Minibinder design against a flavin reductase family protein

The target is a flavin reductase family protein from Hyphomicrobiales.

Target sequence: MTMTVMPQGFPSMDDAQFRAAMRQLAAGVAVVTTVDGGRRYGITVTSAASVSEDPPLISIGVNKQSWICDALMRSRTFCISILGASQRDIAVGFSRLPRESRFDAGEWTTLATGAPALVGAPAIFDCELFTSVEVKTHHLVIGRILTTRTADSAPLIYRDRKYLTVNEMAD

Starting binder sequence: GKEEVDKLFDELMALNDAGKVDEAAKKLVKAAEKMTPEDKAYAAQKFGNSGNKYAKIMIKVIAMS

Predicted starting complex, target first:
Amino acid sequence: MTMTVMPQGFPSMDDAQFRAAMRQLAAGVAVVTTVDGGRRYGITVTSAASVSEDPPLISIGVNKQSWICDALMRSRTFCISILGASQRDIAVGFSRLPRESRFDAGEWTTLATGAPALVGAPAIFDCELFTSVEVKTHHLVIGRILTTRTADSAPLIYRDRKYLTVNEMAD
Amino acid sequence: GKEEVDKLFDELMALNDAGKVDEAAKKLVKAAEKMTPEDKAYAAQKFGNSGNKYAKIMIKVIAMS
């Protein structure tokens, strides 16, 4: 008789263990904005990611039920402002405030597209819509970057349900 | 299976090479609905190894599916 020691499968991970592990993934915080019909729209995301250098593409995930979703698709423009540590109130506000009040905090300008861009953000990516693809509950939105801005400020980080910043590690 | 993923990959690469990225991404979304986790991992590996400038879009579609 040959005794084969084969794993029958890995144990199923329970939901609490999964959620605890996922909370440890640190992420940069951004706001995504657009303008449509003279009205400004914006949400907080942690999903911004580089896609391509040539052409210069950046991605975000946008929930289909988000109030910005239809406006972004109509305007075909949007701006991604990567938040600085001093801009935590903007991130909180874009998650919690009534829609009409979200732009009351912070200083906003425009670049190439007219979408609101957050003054003082460590990085700003002003985009035209390159493509969007509906995937389950979200759109994968791809922007072609038209204009960028940077500022020398520490980034805002989200991890374990907390807003954090970073310090340079000692040599 | 791998043979079906290989055929899809060739079709999507042809669309990407033609600049029809929206069409490729939509086709991949539909195909991914029927993929096993093993098929998804295999497809992501092929896109990652392809050197195609739109590969990251396809990988993200797979990951979101």

All structures and outcomes here are computed rather than measured, with each effect judged by comparing predicted interfaces.

Mutant 1. The replacement V61I ranks level with the starting design, which remains the reference, meaning the best design so far. In the binder's helix 4, V61 only grazes target V135 and L140, whereas the longer isoleucine rests against target V133. The position accepts a slightly larger hydrophobic side chain, but the new contact brings no evident advantage.

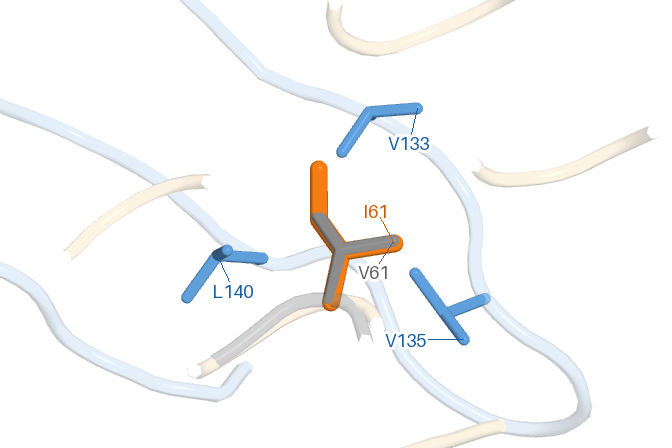
V61I near target V133, V135 and L140, with the old side chain in gray, the new one in orange and target residues in blue. The close-ups each come from a single predicted structure, whose polar contacts are dashed; a bond that most other predictions lack is treated as absent in the text.

Mutant 2. M13I scores far below the reference. M13 lies in helix 1 and has no persistent contact with the target, yet the mutant cannot be placed reliably. The contacts do not explain this. One possibility is that a beta-branched residue disturbs the helix or the binder's internal packing.

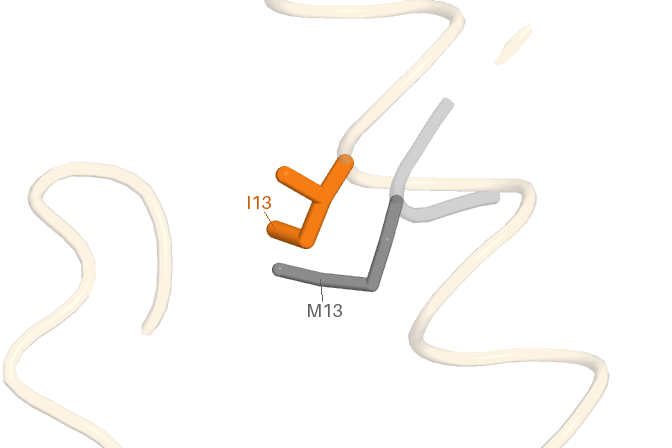
M13I, with no target residue near enough to be drawn.

Mutant 3. Y54Q is predicted to impair binding severely. From a binder loop, Y54 lies against target P55, L57 and F130, a nonpolar patch well suited to an aromatic ring. With glutamine, no dependable binding arrangement emerges, probably because a flexible, polar side chain cannot cover that patch as the ring does.

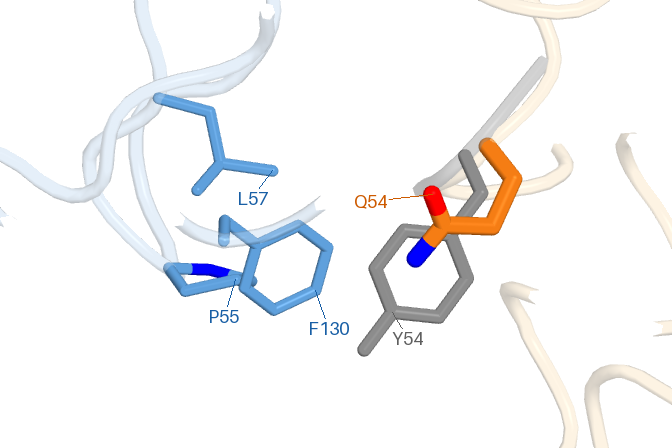
Y54Q, laid onto the reference pose, with target P55, L57 and F130.

Mutant 4. Together, N16L and D22S rank higher, and this mutant becomes the reference. Position 16, in helix 1, stays off the interface. In helix 2, D22 donates its place to a serine, exchanging a hydrogen bond to target T131 for light contact with T131 and S132. That bond is evidently dispensable here. Leucine might stabilize the binder, or removing a charge might help, but neither replacement can be credited alone.

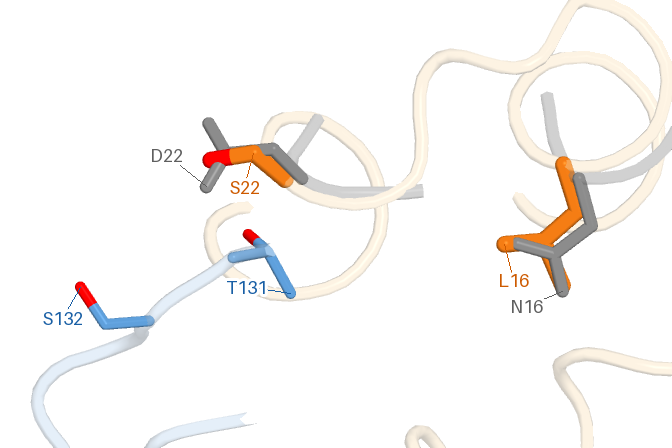
N16L and D22S, with target T131 and S132.

Mutant 5. With V61S, the design ranks much lower. V61 only skims target V133, V135 and L140, but serine leaves the complex without a reliable placement. Since isoleucine is tolerated here, the position seems to need hydrophobic bulk, perhaps to support helix 4 as much as to meet the target.

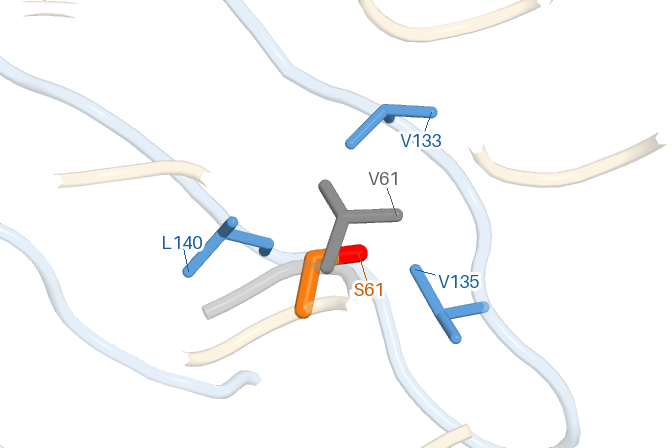
V61S, laid onto the reference pose, with target V133, V135 and L140.

Mutant 6. The pair A25Q and K60E is predicted to diminish binding greatly. In the reference, A25 of helix 2 sits against target V133, and K60 of helix 4 lies along target S59 and L140. The mutant's position on the target is uncertain. Glutamine may crowd a space sized for a methyl group, while glutamate shortens the side chain at 60 and reverses its charge. Either could be responsible.

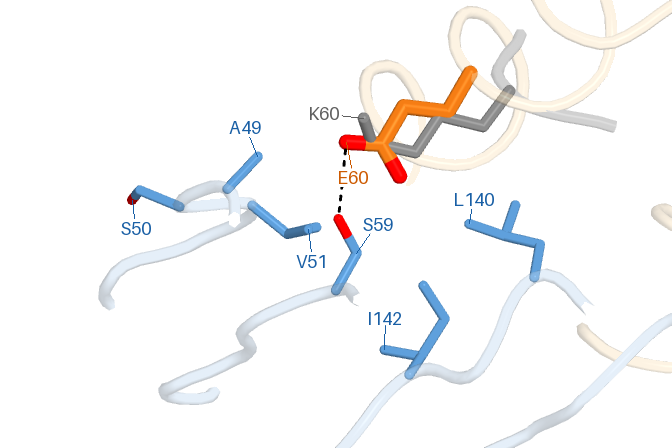
K60E, with target residues including V51, S59 and L140.

Mutant 7. S22A with K60R scores about the same as the reference and is not kept. Alanine at 22 still brushes target T131. R60 trades the lysine's packing with target S59 and L140 for a hydrogen bond to the backbone of target S50, while binder S65 loses its backbone hydrogen bond to target K136. Gains and losses may simply cancel.

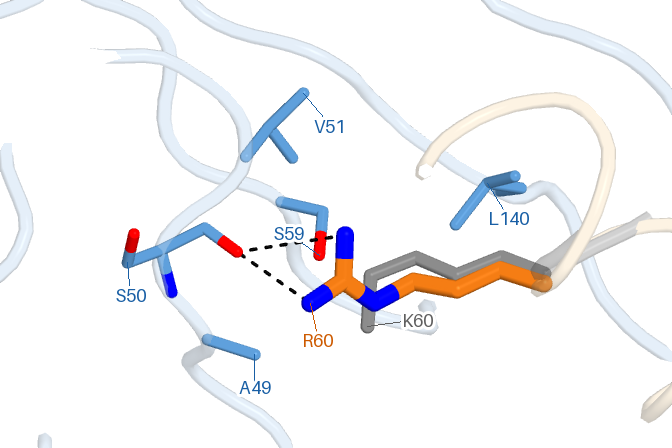
K60R, with target residues including S50, S59 and L140.

Mutant 8. K53R is predicted to improve binding and is carried forward. In the binder loop, K53 leans on target P55, whereas arginine makes only glancing contact with target V51, S52, D54 and P55. Binder K60 also gains packing against target V51. The benefit may come from a small adjustment of the whole interface, since the arginine forms no strong contact itself.

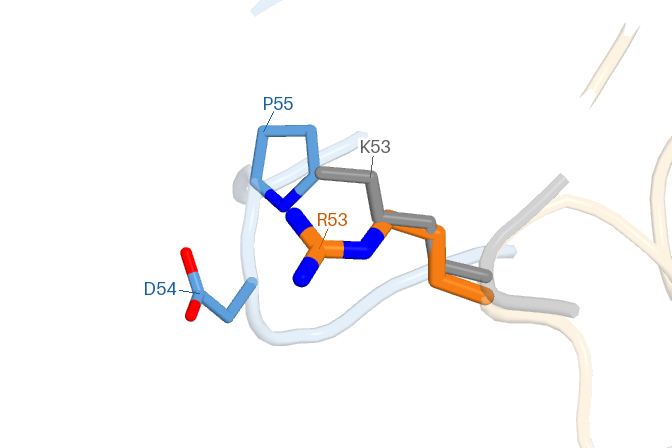
K53R, with target D54 and P55.

Mutant 9. Combining Y54D and I57V gives a design that ranks far lower, with no trustworthy placement. Aspartate removes the ring covering target P55, L57 and F130 and offers that nonpolar patch a charge. Valine shortens I57, the helix 4 residue nestled against target V51 and I142. Mutant 3 suggests that losing the ring could suffice, so the cost of valine is unknown.

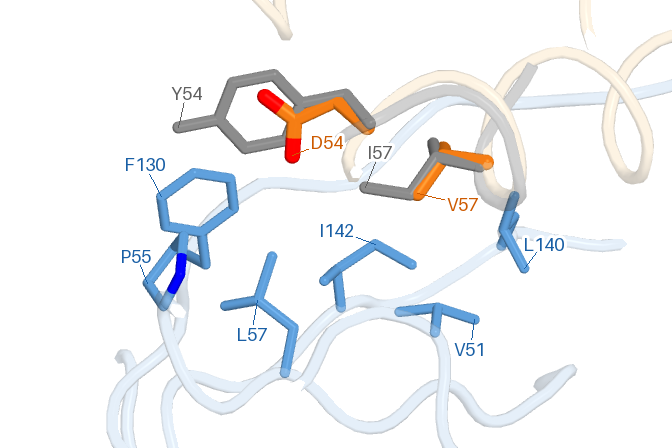
Y54D and I57V, laid onto the reference pose, with target V51, P55, L57, F130, L140 and I142.

Mutant 10. K20N with A63D scores above the reference and replaces it. Neither the loop position 20 nor the helix 4 position 63 contacts the target consistently, before or after, and binder K60 loses its packing with target S59. The contacts therefore offer no explanation. Both replacements make the binder's net charge more negative, but whether that matters, and which one helps, is unresolved.

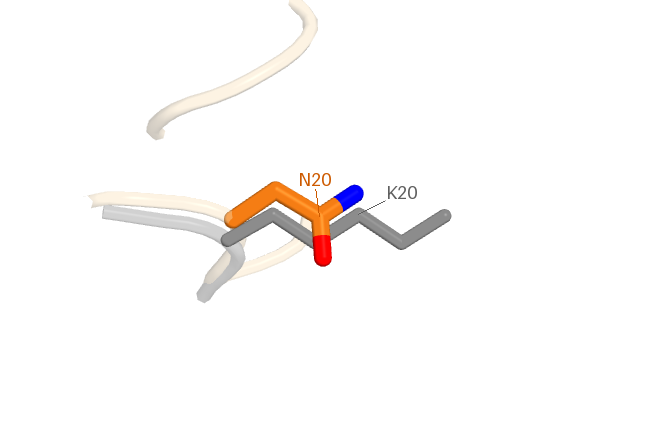
K20N, with no target residue near enough to be drawn.

Mutant 11. Y54W with K56R ranks lower than the reference. Tryptophan covers target P55, L57 and F130, as tyrosine does. In helix 4, R56 keeps the lysine's packing with target V51 and adds a hydrogen bond to its backbone. Binder R53 also gains a salt bridge and a hydrogen bond to the backbone of target D54. These extra polar contacts do not make a better design, possibly because the larger ring fits less comfortably.

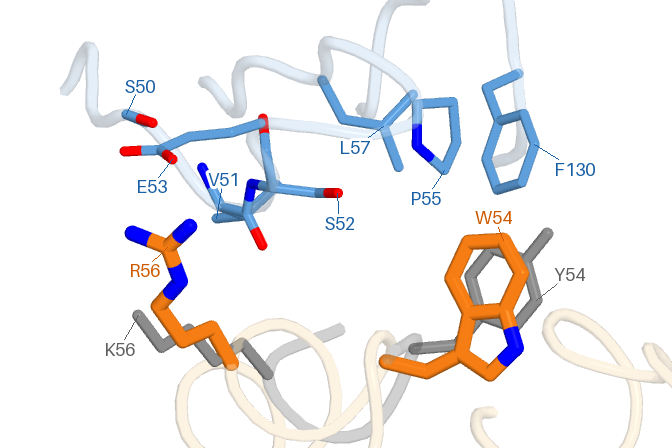
Y54W and K56R, with target residues including V51, P55, L57 and F130.

Mutant 12. R53G and I57E together are predicted to impair binding sharply. Glycine removes the loop's light contacts around target D54 and P55 and adds flexibility. Glutamate puts a charge where isoleucine meets the nonpolar target residues V51 and I142. No convincing complex results. Burying a carboxylate is a plausible cause, although the glycine may contribute.

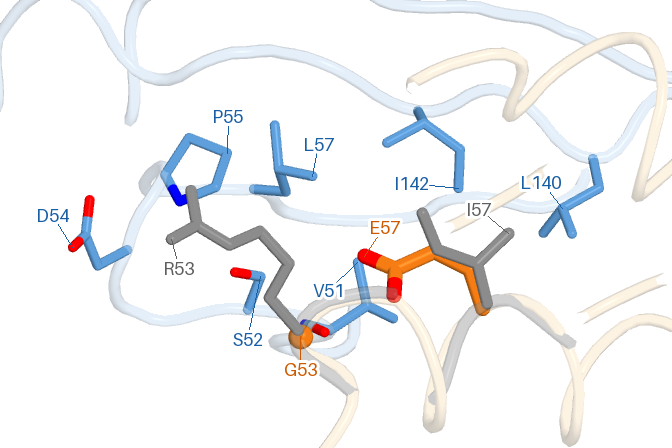
R53G and I57E, laid onto the reference pose, with target residues including V51, D54, P55 and I142.

Mutant 13. A25R with K60R scores well below the reference, by a wide margin. A25 normally meets target V133, and K60 now lies against target V51 and L140, but this mutant has no secure placement. Because K60R is tolerated in mutant 7, albeit in a different background, suspicion falls on the long, charged side chain at 25.

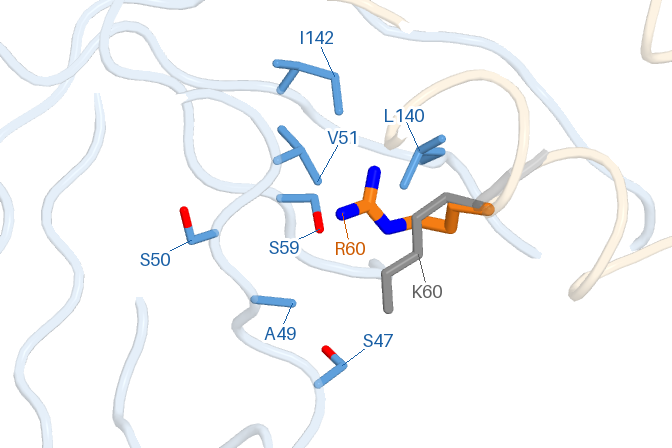
K60R, laid onto the reference pose, with target residues including S50, V51 and L140.

Mutant 14. N52H with R53K leaves the ranking essentially unchanged, and the reference stays. Binder loop position 52 remains clear of the target, and lysine skims target V51, S52, D54 and P55 just as arginine does. The advantage of arginine in mutant 8 may thus depend on the surrounding sequence, or histidine may offset its loss.

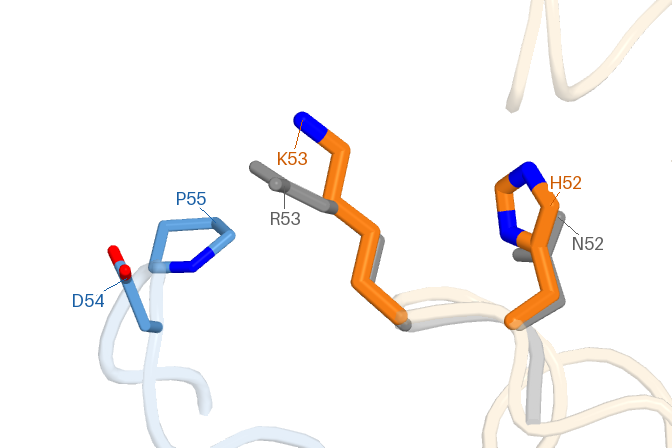
N52H and R53K, with target D54 and P55.

Mutant 15. K26L is predicted to diminish binding markedly. Lysine and leucine at this helix 2 position both make only slight contact with target V133, so the contacts do not account for the large drop. The lysine's charge may matter to the binder itself or to longer-range attraction. Being near a target valine does not guarantee that a hydrophobic replacement helps.

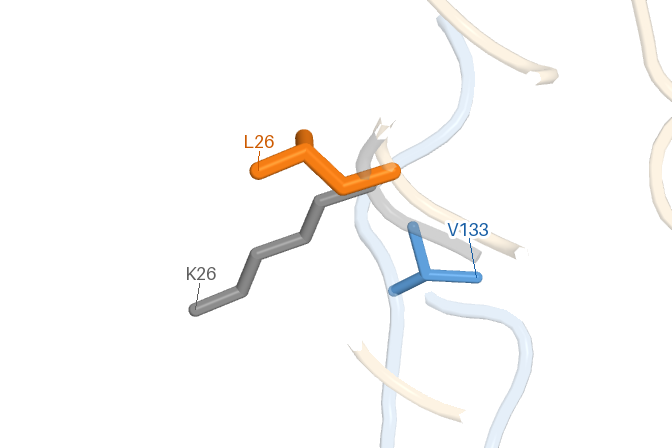
K26L, with target V133.

Mutant 16. The combination of A25D and R53Q ranks far lower and cannot be positioned with confidence. Aspartate introduces a charge where alanine meets target V133, and glutamine removes the positive charge near target D54. Every mutant that enlarges A25 fares very poorly, which suggests a tight, nonpolar site, though each also carries a second replacement.

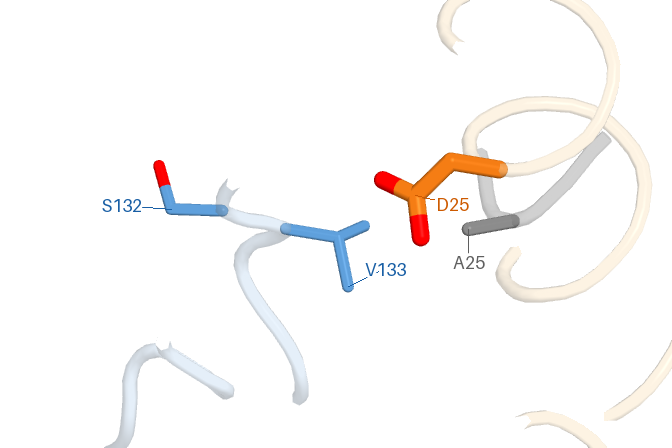
A25D, laid onto the reference pose, with target S132 and V133.

Mutant 17. V29W with K60L scores far below the reference. V29, in helix 2, lightly contacts target V133, E134 and V135, and K60 lies against target V51 and L140. The mutant's binding arrangement is unresolved. Tryptophan may be too bulky, or leucine may lack the reach and charge that lysine and arginine share; the pair does not distinguish these causes.

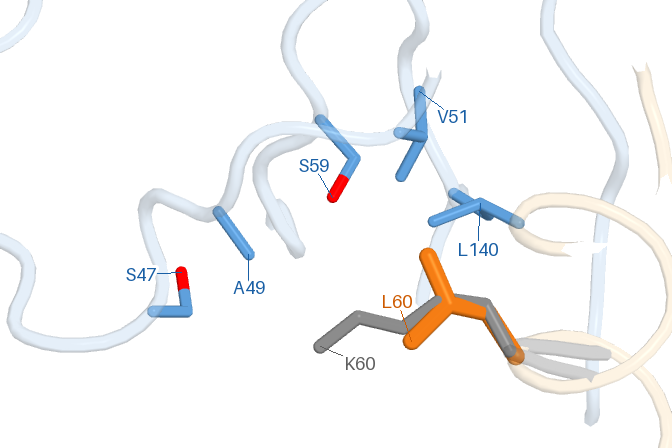
K60L, laid onto the reference pose, with target residues including V51, S59 and L140.

Mutant 18. K56R alone makes no appreciable difference to the ranking and is not retained. Arginine again preserves the packing with target V51 and adds a hydrogen bond to its backbone, without evident benefit. This result points to Y54W, alone or in combination with arginine, as the source of the decline in mutant 11.

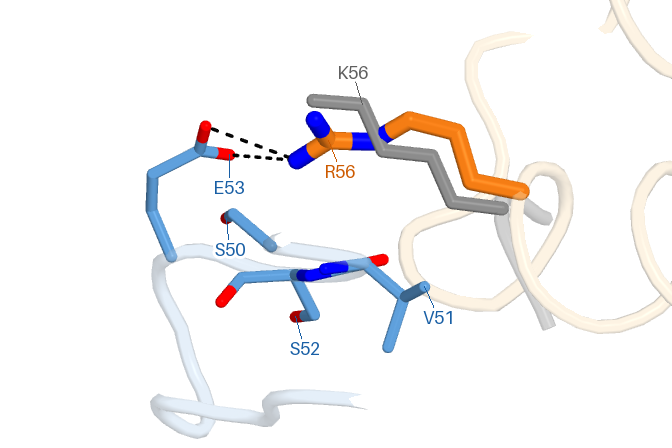
K56R, with target S50, V51, S52 and E53.

Mutant 19. K26Q with K56L ranks much lower. Q26 still grazes target V133, and L56 still rests on target V51, so the contacts again leave the loss unexplained. Both replacements remove a positive charge. Given mutant 15, losing K26 could be enough, and the effect of L56 cannot be separated.

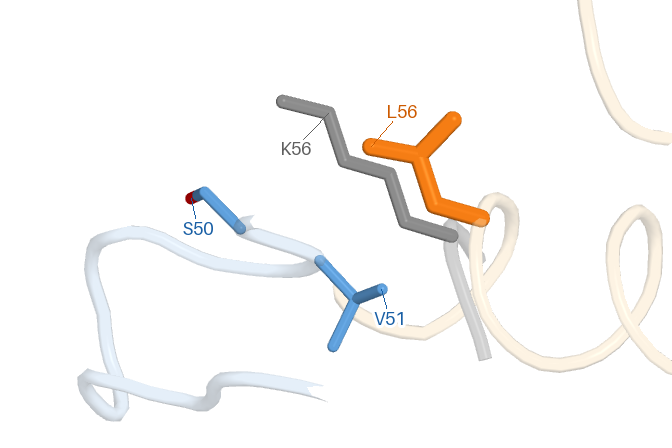
K56L, with target S50 and V51.

The best design overall is mutant 10, which carries N16L, K20N, D22S, K53R and A63D. It ranks far higher than the starting design, and its interface is predicted with confidence.

Final binder sequence: GKEEVDKLFDELMALLDAGNVSEAAKKLVKAAEKMTPEDKAYAAQKFGNSGNRYAKIMIKVIDMS

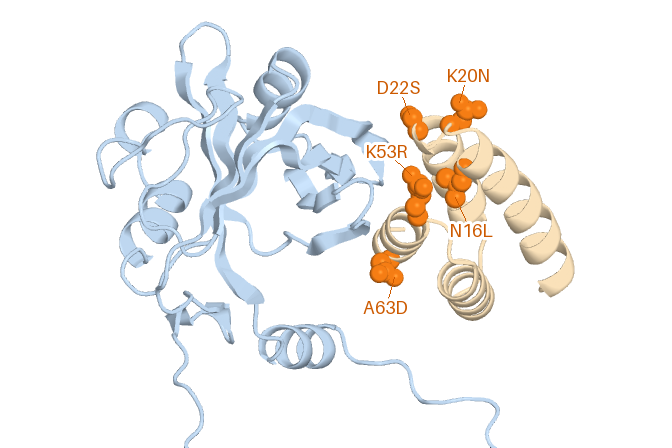
The final complex, with the target in pale blue, the binder in pale orange and side chains that differ from the start as orange spheres.

The predictions favor a binder that covers this target's nonpolar strand surface and an adjoining loop with closely fitted side chains. Binder Y54 covers target P55, L57 and F130, and tyrosine is preferred there to glutamine and apparently to tryptophan. Binder I57 supplies hydrophobic packing against target V51 and I142, while A25 seems to need to stay small against target V133. Binder V21 meets target F130, M64 meets target V135 and L140, and S65 makes a backbone hydrogen bond to target K136, although none of these positions is varied.

Around this core, the predictions favor long, positive side chains at binder positions 56 and 60, lying against target V51 and, for 60, L140. They also favor lysine at 26, arginine or lysine at 53, valine or isoleucine at 61, and methionine over isoleucine at 13. They appear to disfavor charges at 25, 54 and 57 and possibly great bulk at 29, though that evidence comes from paired replacements. Extra hydrogen bonds alone bring no predicted gain, and the favored replacements all lie at the edge of the interface or outside it, leaving the central packing intact.